Interviewer: The target is a pentapeptide repeat-containing protein from Bradymonadaceae: MDLPVFEGEVYERQDFSNGQSIGGEPYFRGEFYTCTFRDCDFNAADLSGVSFSDCTFEGCNLSVAKLDGTRLQDVYFKNCKLVGVDFSICGDFAFSVKFEQSNLHLASFWSKVMKRTQFIDCELIETNFTESDLSRSTFKDCDLSQAIFASTNLERADFRSARNFAIDPASNRVKKAKFSSTELAGLLYQFDLEIE

The starting binder is an antibody Fv, numbered sequentially along each chain: VH: QVQLVQSGAEVKKPGASVKVSCKASGYILELSIVGWFRQAPGQGLEWIGDILDLIGYTNYNEIFKGKATMTADTSTNTAYMELSSLRSEDTAVYYCSRDNGAIGYDYWGQGTLVTVSS VL: DIQMTQRPDSLSASVGDRVTMSCKSSQSLSSSSDLPPQLTWYQQKPGQPPKLLIYWASSRASGVPDRFSGSGSGTDFTFTISSLQPEDIATYYCQNSYRYPYTFGQGTKVEIK

Predicted structure:
């Protein structure tokens, strides 16, 4: 519990992919409050046990970063690369994230409680949402090609501007979920229809 | 110091295949996205695809699906791109590059000329 | 696919001249006006691989001289060399780095008079 505390800091163009630390620490560790990381490289960084609250990542590469027990509370990812990131192993307490213009290819939210989560203009290709709670979440202008929705709570979720999804209504909770009339084929993929 | 060194020029007949290598030093290749590009003589660049080997991620430009196959070998820190069923229009310089995510393709190999002659 | 169109195809200028070229995309390269456009500029000298100069339309990569700059928004982008140097003879490419497939402009070749 004796993590260093950093508040209100802005970190620009830092390379954390090589184990670089902050504040004289032996490795990247701390509790970060209201901090901004801009143009930083977290590729494959070990962020295990780190805490981020009310933080923004802008233009960062976090692909394959390790998030074992990492706390993400009101964290905003803008224009980030998050390829292959496993969010399912993040701490559950007050988990809250928002993604905009971010690449989440092969990211996992397996069994994550994420009600009212916003995804805006994201690449959600092959992203795993199995057993997650995304009720009331929004997928605005997102590409959901091959995204996995299995036993997923999508009640009242908004897919009206989402593309390329395949969601079996019989195996997911879709009560009052919103869809565009021009993209309904994604609800019928299991029937292998020819749709014109 | 990040460096990408590609295999040497190749001359092939139509219908053959070629495998271009891209050896990385100064970083662990499997942990970063490697992009592959084509540049035909006197023309601009075309993106072939990206590979992130650690998690089995590949993303191909649709025009290269079935034509190009990207792989990597972690024991030698080397990425590979194989082109099949070569045709004369496949004559080009092929590049590998590291994608820095936030900045883009910041380090490039020296290029590999593949010539397909009938 | 996002088409990228550069103008002019080639230009000639004297050492010390201000050089400007344009790149137009077939659609916006960002989700909102609050986010930088995902447009990248490369320099490629003959026989060499491309070199990244500008990312996010206007951000200069590390080690790139400040005579190189980029600007623009929406679908219209500009690359400028404020004072052309002999070593700047190259072809310059813009790249859509917003959505797959990544696509490039056809290039602008810069020559010394």
């Amino acid at each position: 519990m004796d993590l260093p505390v950093f508040e209100g800091e802005v970190y620009e163009r830092q390379d954390f992919s090589n184990g670089q630390s902050i504040g004289g620490e032996p490795y990247f560790r701390g509790e970060f409050y209201t901090c901004t990381f801009r143009d930083c490289d977290f590729n494959a960084a070990d962020l295990s046990g780190v805490s981020f609250s009310d933080c923004t990542f802008e233009g960062c590469n976090l692909s394959v970063a390790k998030l074992d027990g990492t706390r993400l509370q009101d964290v905003y990812f803008k224009n980030c690369k998050l390829v292959g990131v496993d969010f399912s192993i993040c701490g559950d307490f007050a988990f809250s994230v928002k993604f905009e213009q971010s690449n989440l290819h092969l990211a996992s939210f397996w069994s994550k409680v994420m009600k009212r989560t916003q995804f805006i203009d994201c690449e959600l290709i092959e992203t795993n949402f199995t057993e997650s709670d995304l009720s009331r979440s929004t997928f605005k202008d997102c590409d959901l090609s091959q995204a996995i929705f299995a036993s997923t709570n999508l009640e009242r979720a908004d897919f009206r501007s989402a593309r390329n999804f395949a969601i079996d209504p019989a195996s997911n909770r879709v009560k009052k979920a919103k869809f565009s009339s021009t993209e309904l084929a994604g609800l019928l993929y299991q029937f292998d229809l020819e749709i014109e | 110091q990040v460096q990408l060194v590609q295999s040497g020029a190749e001359v092939k007949k139509p219908g053959a295949s070629v495998k271009v290598s891209c050896k990385a030093s100064g970083y662990i290749l499997e942990l970063s996205i490697v992009g592959w590009f084509r540049q035909a003589p006197g023309q601009g660049l075309e993106w072939i695809g990206d590979i992130l080997d650690l998690i089995g991620y590949t993303n191909y430009n649709e025009i290269f699906k079935g034509k190009a196959t990207m792989t990597a070998d972690t024991s030698t820190n080397t990425a590979y791109m194989e082109l099949s069923s070569l045709r004369s229009e496949d004559t080009a310089v092929y590049y590998c590059s590291r994608d820095n995510g936030a900045i883009g393709y910041d380090y490039w190999g020296q290029g590999t000329l593949v010539t397909v002659s009938s | 696919d996002i088409q990228m169109t550069q103008r002019p195809d080639s230009l000639s200028a004297s050492v010390g001249d201000r050089v400007t070229m344009s790149c137009k995309s077939s659609q916006s390269l960002s989700s909102s006006s609050d986010l930088p456009p995902q447009l990248t500029w490369y320099q490629q000298k003959p026989g060499q691989p491309p070199k990244l100069l500008i990312y996010w339309a206007s951000s200069r990569a590390s080690g790139v001289p400040d005579r190189f700059s980029g600007s623009g928004s929406g679908t219209d982008f500009t690359f400028t060399i404020s004072s052309l140097q002999p070593e700047d003879i190259a072809t310059y490419y813009c790249q859509n780095s917003y959505r797959y497939p990544y696509t490039f402009g056809q290039g602008t070749k810069v020559e010394i008079k």

Where do they meet?

Designer: The heavy chain covers target Asn43, Ala44 and Lys81, plus a largely hydrophobic patch of Val64, Val83, His105 and Leu106. The light chain meets a more polar stretch, including target Arg13, Asp39, Asn79, Glu100, Gln101 and Asp121. All structures and binding outcomes here are computed predictions, not measurements. Each candidate is compared with the reference, the best design so far.

Interviewer: Take heavy-chain L31T and I33Y with light-chain L35V. Leu31 contacts target Asn43 and Ala44, Ile33 grazes Lys81 and Val83, and Leu35 rests against Lys78, Glu100 and Gln101. Does this candidate hold on more tightly?

Designer: Seemingly not; its predicted grip loosens greatly, and no reliable pose emerges. Tyrosine may crowd the interface, or valine may fall short, but their effects can't be separated.

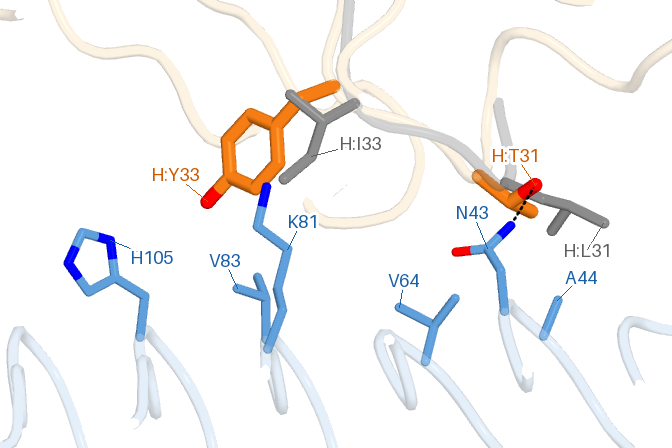
Heavy-chain L31T and I33Y near target Asn43, Ala44, Lys81 and Val83, with old side chains gray, new ones orange and target residues blue. The close-ups each come from a single predicted structure, whose polar contacts are dashed; only those that persist from model to model count as bonds in the text.

Interviewer: Is light-chain L35Y alone favourable, replacing that leucine against target Lys78, Glu100 and Gln101?

Designer: No, it is predicted to be strongly unfavourable, again without a trustworthy pose. Leucine probably fits against the hydrocarbon portions of those polar side chains in a way a rigid ring cannot.

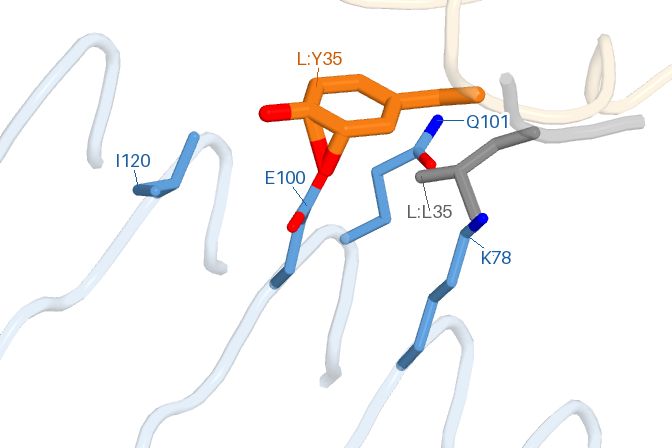
Light-chain L35Y with target Lys78, Glu100 and Gln101.

Interviewer: Heavy-chain Leu54 touches target Val64, and Ile55 touches Val64, Val83 and Leu106. Do L54E and I55V compromise recognition?

Designer: No, predicted recognition improves, and this becomes the reference. Glu54 still leans on target Val64, while Val55 meets Val64, Gly84 and Leu106. The smaller valine may settle more comfortably, and glutamate can pack with its stem while exposing its charge. Either could be responsible.

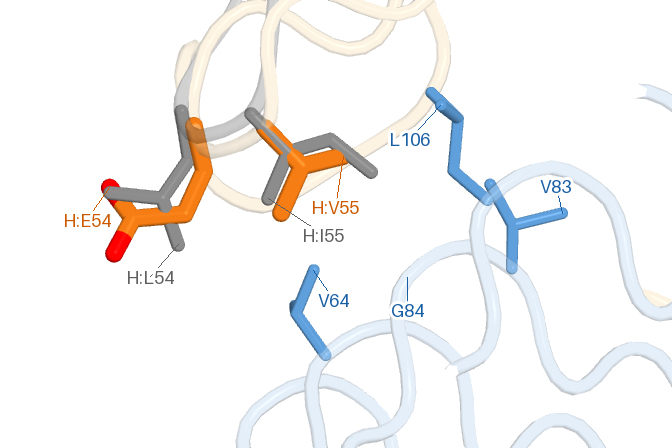
Heavy-chain L54E and I55V with target Val64, Val83, Gly84 and Leu106.

Interviewer: Does light-chain L35R, at the leucine beside target Lys78, Glu100 and Gln101, weaken the interaction?

Designer: Yes, it weakens the modelled interaction. The arginine forms salt bridges with target Asp39 and Glu58 but approaches positively charged Arg38. Light-chain Ser59 gains a hydrogen bond to target Arg13, while Ser31 loses contacts with Glu100, Gln101 and Asp121. The new bridges apparently don't repay the disturbed loop.

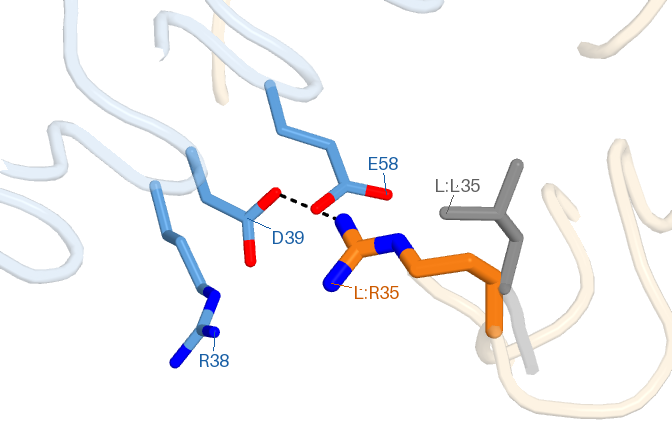
Light-chain L35R with target Arg38, Asp39 and Glu58, the old binder laid onto the new pose.

Interviewer: Light-chain Tyr100 hydrogen-bonds to target Asn103. Does the Y100F candidate hold on more tightly?

Designer: Seemingly yes, by prediction, so the mutation is carried forward. Phenylalanine only brushes target Asn103, His105 and Glu123. The contacts don't explain the gain, though the hydroxyl's bond may not have repaid the cost of shedding water.

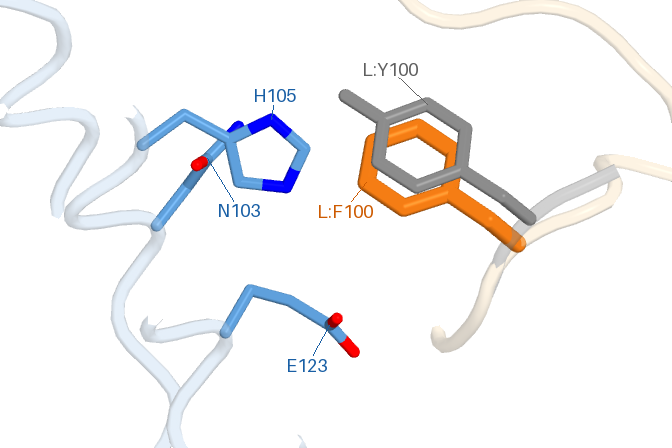
Light-chain Y100F with target Asn103, His105 and Glu123.

Interviewer: Consider heavy-chain L31K with light-chain S30G and S59N. Leu31 has a backbone hydrogen bond to target Asn43 and touches Ala44, Ser30 grazes Gln101, and Ser59 has no stable contact. Is that favourable?

Designer: Yes, it is computed to be favourable, and all three join the reference. Lys31 keeps both contacts, Gly30 still grazes target Gln101, and Asn59 brushes Arg13. Light-chain Leu35 gains packing on target Glu58 and Asn79. Glycine may let that loop settle, but no mutation is isolated.

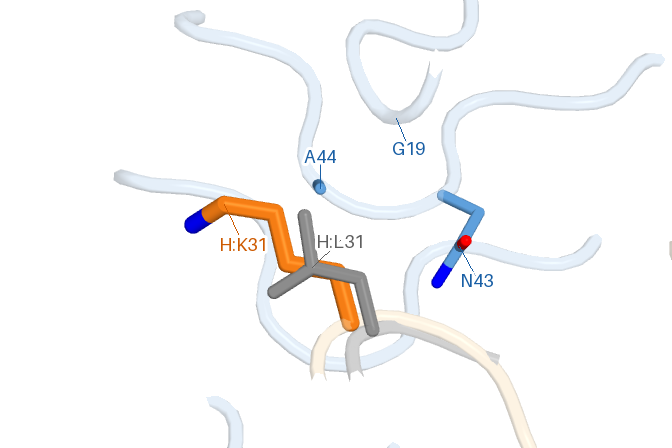
Heavy-chain L31K with target Gly19, Asn43 and Ala44.

Interviewer: In the light chain, Ser33 now hydrogen-bonds to target Glu100, framework Tyr55 bonds to Arg13 and Asp39, and Phe100 touches Glu123. Do S33H, Y55F and F100L compromise recognition?

Designer: Yes, predicted recognition is badly compromised. His33 and Leu100 find no lasting contact. Phe55 lies against target Arg13 and Asp39 but cannot hydrogen-bond to them. Losing hydroxyls that face charged residues plausibly contributes.

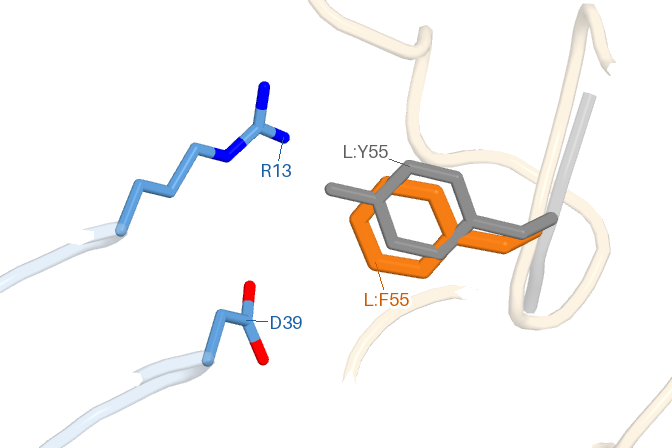
Light-chain Y55F with target Arg13 and Asp39.

Interviewer: Heavy-chain Gly56 skims target Leu106, and light-chain Tyr55 has those bonds to Arg13 and Asp39. Do G56D and Y55R, respectively, weaken the interaction?

Designer: Yes, the modelled interaction weakens. Arg55 makes a salt bridge with target Asp39 but gives up Arg13, which light-chain Asn59 picks up. Asp56 still only skims Leu106. A charge beside that hydrophobic residue may be costly, as may losing the tyrosine.

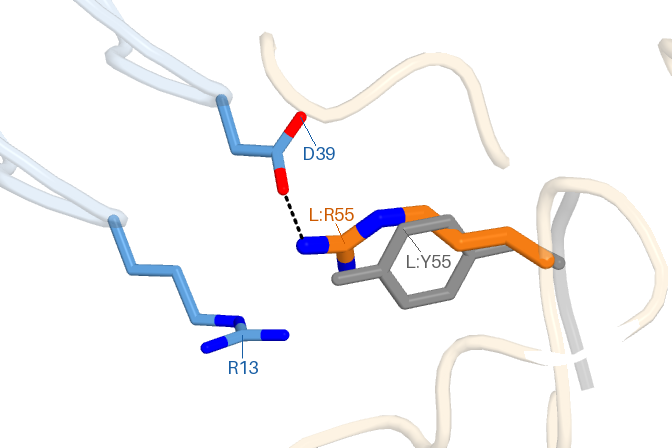
Light-chain Y55R with target Arg13 and Asp39.

Interviewer: Now heavy-chain L52I and D53H with light-chain W56N. Leu52 sits on target Val64 and Val83, Asp53 has no stable contact, and Trp56 covers Asp39 and Gly59. Does this candidate hold on more tightly?

Designer: Seemingly yes; the predicted grip tightens, making it the reference. Ile52 keeps both valines, His53 makes no steady contact, and Asn56 just reaches target Asp39. Light-chain Tyr55 even loses its bond to Asp39. The contacts don't explain the improvement, though removing a bulky ring from an acidic residue might help.

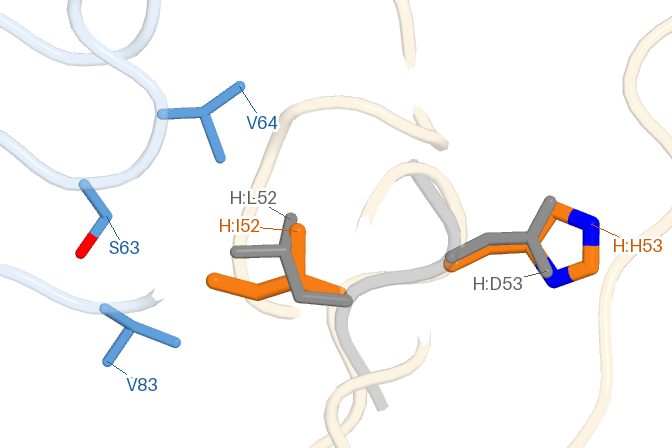
Heavy-chain L52I and D53H with target Ser63, Val64 and Val83.

Interviewer: Are light-chain Y55V, R60L and F100E favourable? Tyr55 bonds to target Arg13, Arg60 currently has no stable contact, and Phe100 brushes Asn103.

Designer: No, they are predicted to be very unfavourable. Neither Val55 nor Leu60 engages the target, and Glu100 lands near target Glu123. Heavy-chain Ala102 also loses its packing on target Asp39. Charge repulsion and the missing tyrosine bond are both plausible causes.

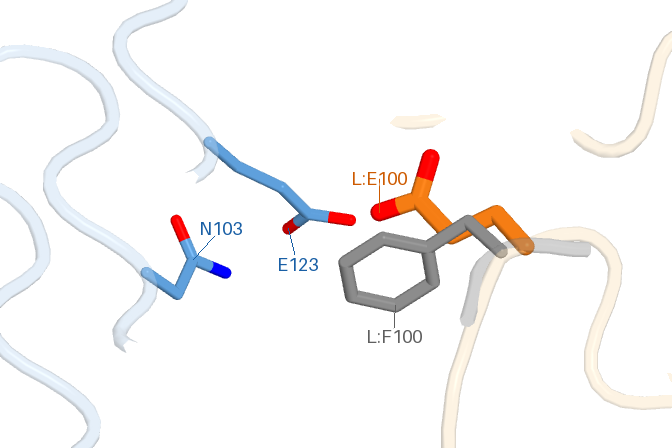
Light-chain F100E with target Asn103 and Glu123.

Interviewer: Heavy-chain Asp99 forms a salt bridge with target Lys81. Light-chain Ser31 bonds to Gln101 and touches Asp121, and Gln38 bonds to Asn79. Do D99L, S31K and Q38A at those positions compromise recognition?

Designer: Yes, severely, according to the prediction. Leu99 touches target Lys81 without balancing its charge, Ala38 loses contact, and Lys31 turns to target Asp141. One new salt bridge seems a poor exchange for several well-matched polar contacts.

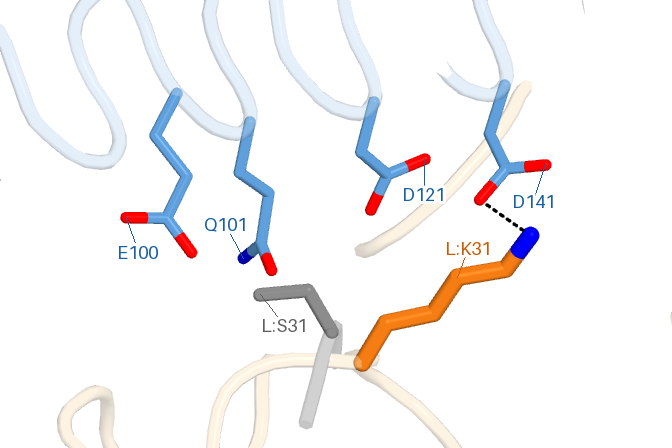
Light-chain S31K with target Glu100, Gln101, Asp121 and Asp141.

Interviewer: Do heavy-chain I52K and D99S with light-chain G30R weaken the interaction? Ile52 sits on target Val64 and Val83, Asp99 pairs with Lys81, and Gly30 grazes Gln101.

Designer: Yes, the predicted interaction is far weaker, with no dependable pose. Lysine would put a charge on the hydrophobic patch and serine would leave target Lys81 without its partner, though that is only inference.

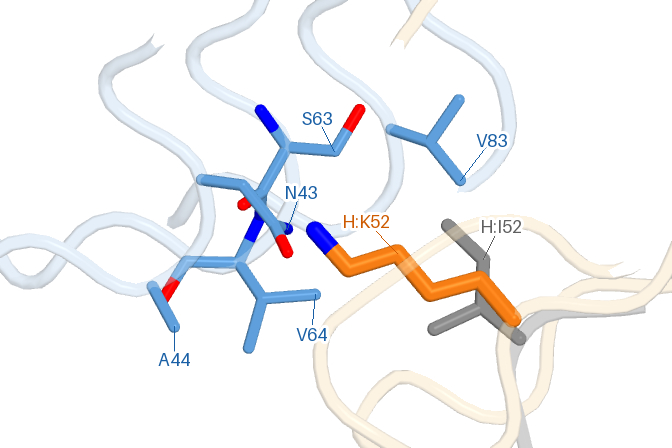
Heavy-chain I52K with target Ser63, Val64 and Val83, the candidate laid onto the earlier pose.

Interviewer: Heavy-chain Tyr57 lies across target Val83, His105 and Leu106. Light-chain Arg99 pairs with Asp121, close to positively charged Arg163. Does a candidate with Y57S and R99Y hold on more tightly?

Designer: Seemingly not; its modelled grip is much looser, and the antibody adopts a different pose. Ser57 bonds to target Arg136 and Tyr99 rests on Arg173. Removing a broad ring and a salt bridge together probably unseats it.

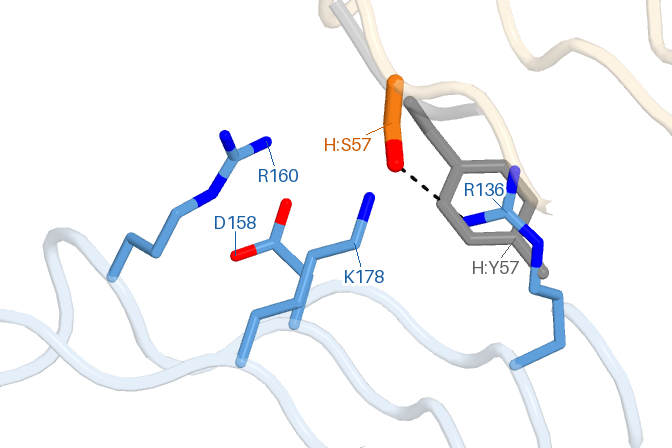
Heavy-chain Y57S with target Arg136, Asp158, Arg160 and Lys178, the old binder laid onto the new pose.

Interviewer: What about heavy-chain G56N and Y57L with light-chain S62A? Gly56 skims target Leu106, Tyr57 covers Val83, His105 and Leu106, and Ser62 has no stable contact. Is that favourable?

Designer: No, it is computed to be highly unfavourable, and the pose is unresolved. Leucine is hydrophobic but may not replace a flat ring, and the loop may also need its glycine.

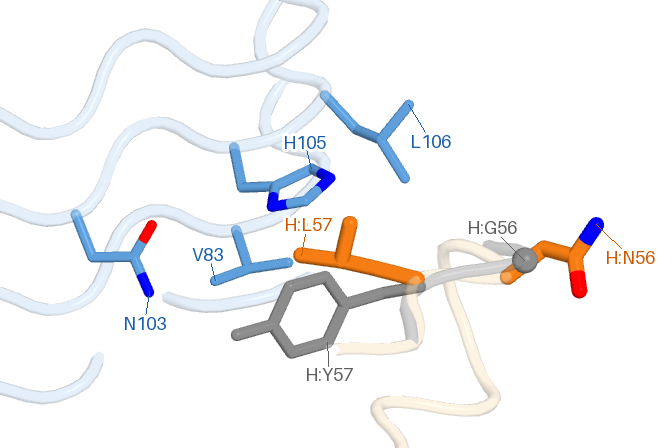
Heavy-chain G56N and Y57L with target Val83, His105 and Leu106, the candidate laid onto the earlier pose.

Interviewer: Do heavy-chain Y57N and G101A with light-chain N56I compromise recognition? Tyr57 covers that same patch, Gly101 lightly touches target Gly59, Asn61 and Lys81, and Asn56 just reaches Asp39.

Designer: Yes, predicted recognition suffers greatly, and no credible pose appears. Every replacement of Tyr57 accompanies a large loss, which suggests the ring matters, although each comes with other mutations.

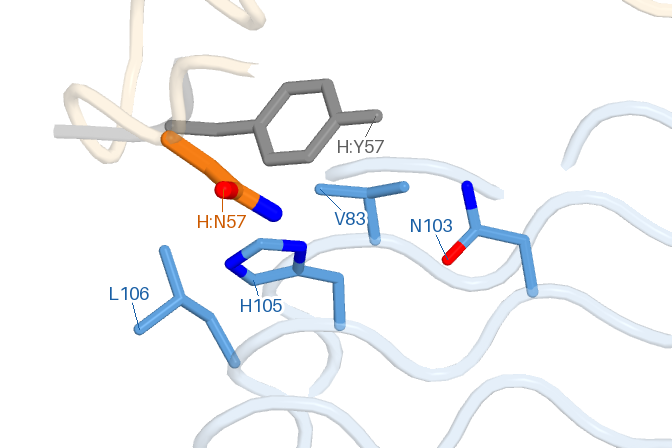
Heavy-chain Y57N with target Val83, His105 and Leu106, the candidate laid onto the earlier pose.

Interviewer: Take heavy-chain K31D and I52L with light-chain L35F. Lys31 contacts target Asn43 and Ala44, Ile52 meets Val64 and Val83, and Leu35 touches Glu58, Lys78, Asn79 and Gln101. Do these weaken the interaction?

Designer: Yes, the predicted interaction weakens. Both heavy-chain positions keep their contacts, while Phe35 retains target Lys78 and Gln101 but trades Glu58 and Asn79 for Glu100. A poorer fit there would agree with the other Leu35 replacements, though the heavy-chain mutations may contribute.

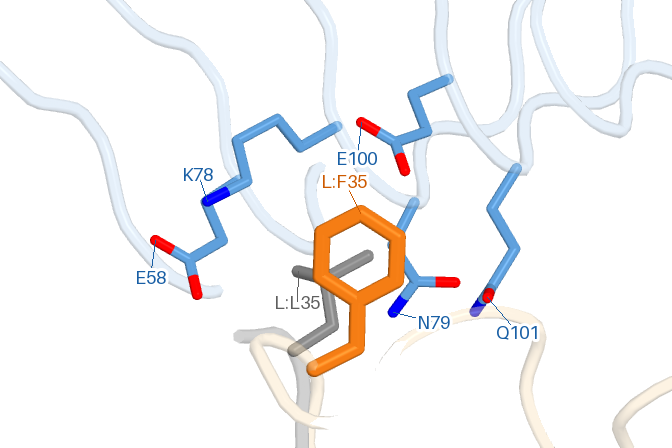
Light-chain L35F with target Glu58, Lys78, Asn79, Glu100 and Gln101.

Interviewer: Which design comes out best overall?

Designer: The one carrying heavy-chain L31K, L52I, D53H, L54E and I55V with light-chain S30G, W56N, S59N and Y100F. It is predicted to bind far better than the start, with a confidently modelled interface. Its sequence is: VH: QVQLVQSGAEVKKPGASVKVSCKASGYILEKSIVGWFRQAPGQGLEWIGDIIHEVGYTNYNEIFKGKATMTADTSTNTAYMELSSLRSEDTAVYYCSRDNGAIGYDYWGQGTLVTVSS VL: DIQMTQRPDSLSASVGDRVTMSCKSSQSLGSSSDLPPQLTWYQQKPGQPPKLLIYNASNRASGVPDRFSGSGSGTDFTFTISSLQPEDIATYYCQNSYRFPYTFGQGTKVEIK

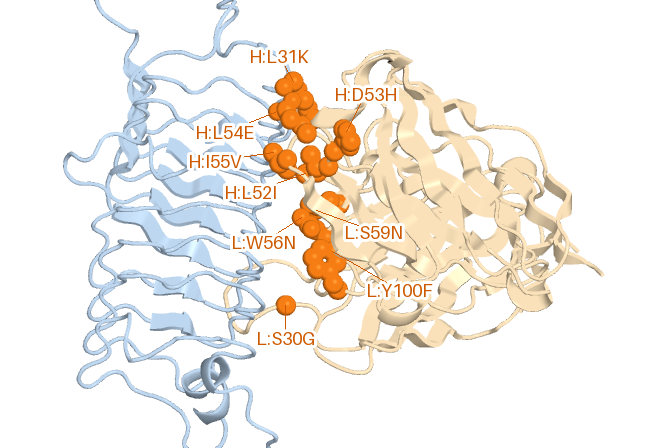
The final complex, with the target pale blue, the binder pale orange and side chains that differ from the start as orange spheres.

Interviewer: So what does this target want from a binder?

Designer: In the heavy chain, the predictions favour branched hydrophobic residues at 52 and 55 and tyrosine at 57, covering target Val64, Val83, His105 and Leu106. Asp99 supplies the charge opposite target Lys81, while Ser32 and the backbone of position 31 hydrogen-bond to Asn43.

In the light chain, they favour leucine at 35 and phenylalanine over tyrosine at 100, the preferences that single mutations establish. Around these sit matched polar contacts: Ser31 to target Gln101, Gln38 to Asn79, Tyr55 to Arg13, and Tyr98 and Arg99 to Asp121.

They argue against rings or arginine at light-chain 35 and, less certainly, against lysine at heavy-chain 52, an acid facing target Glu123, or replacing heavy-chain Tyr57 or light-chain Tyr55. A new salt bridge is not favoured when it comes at the expense of contacts that already fit.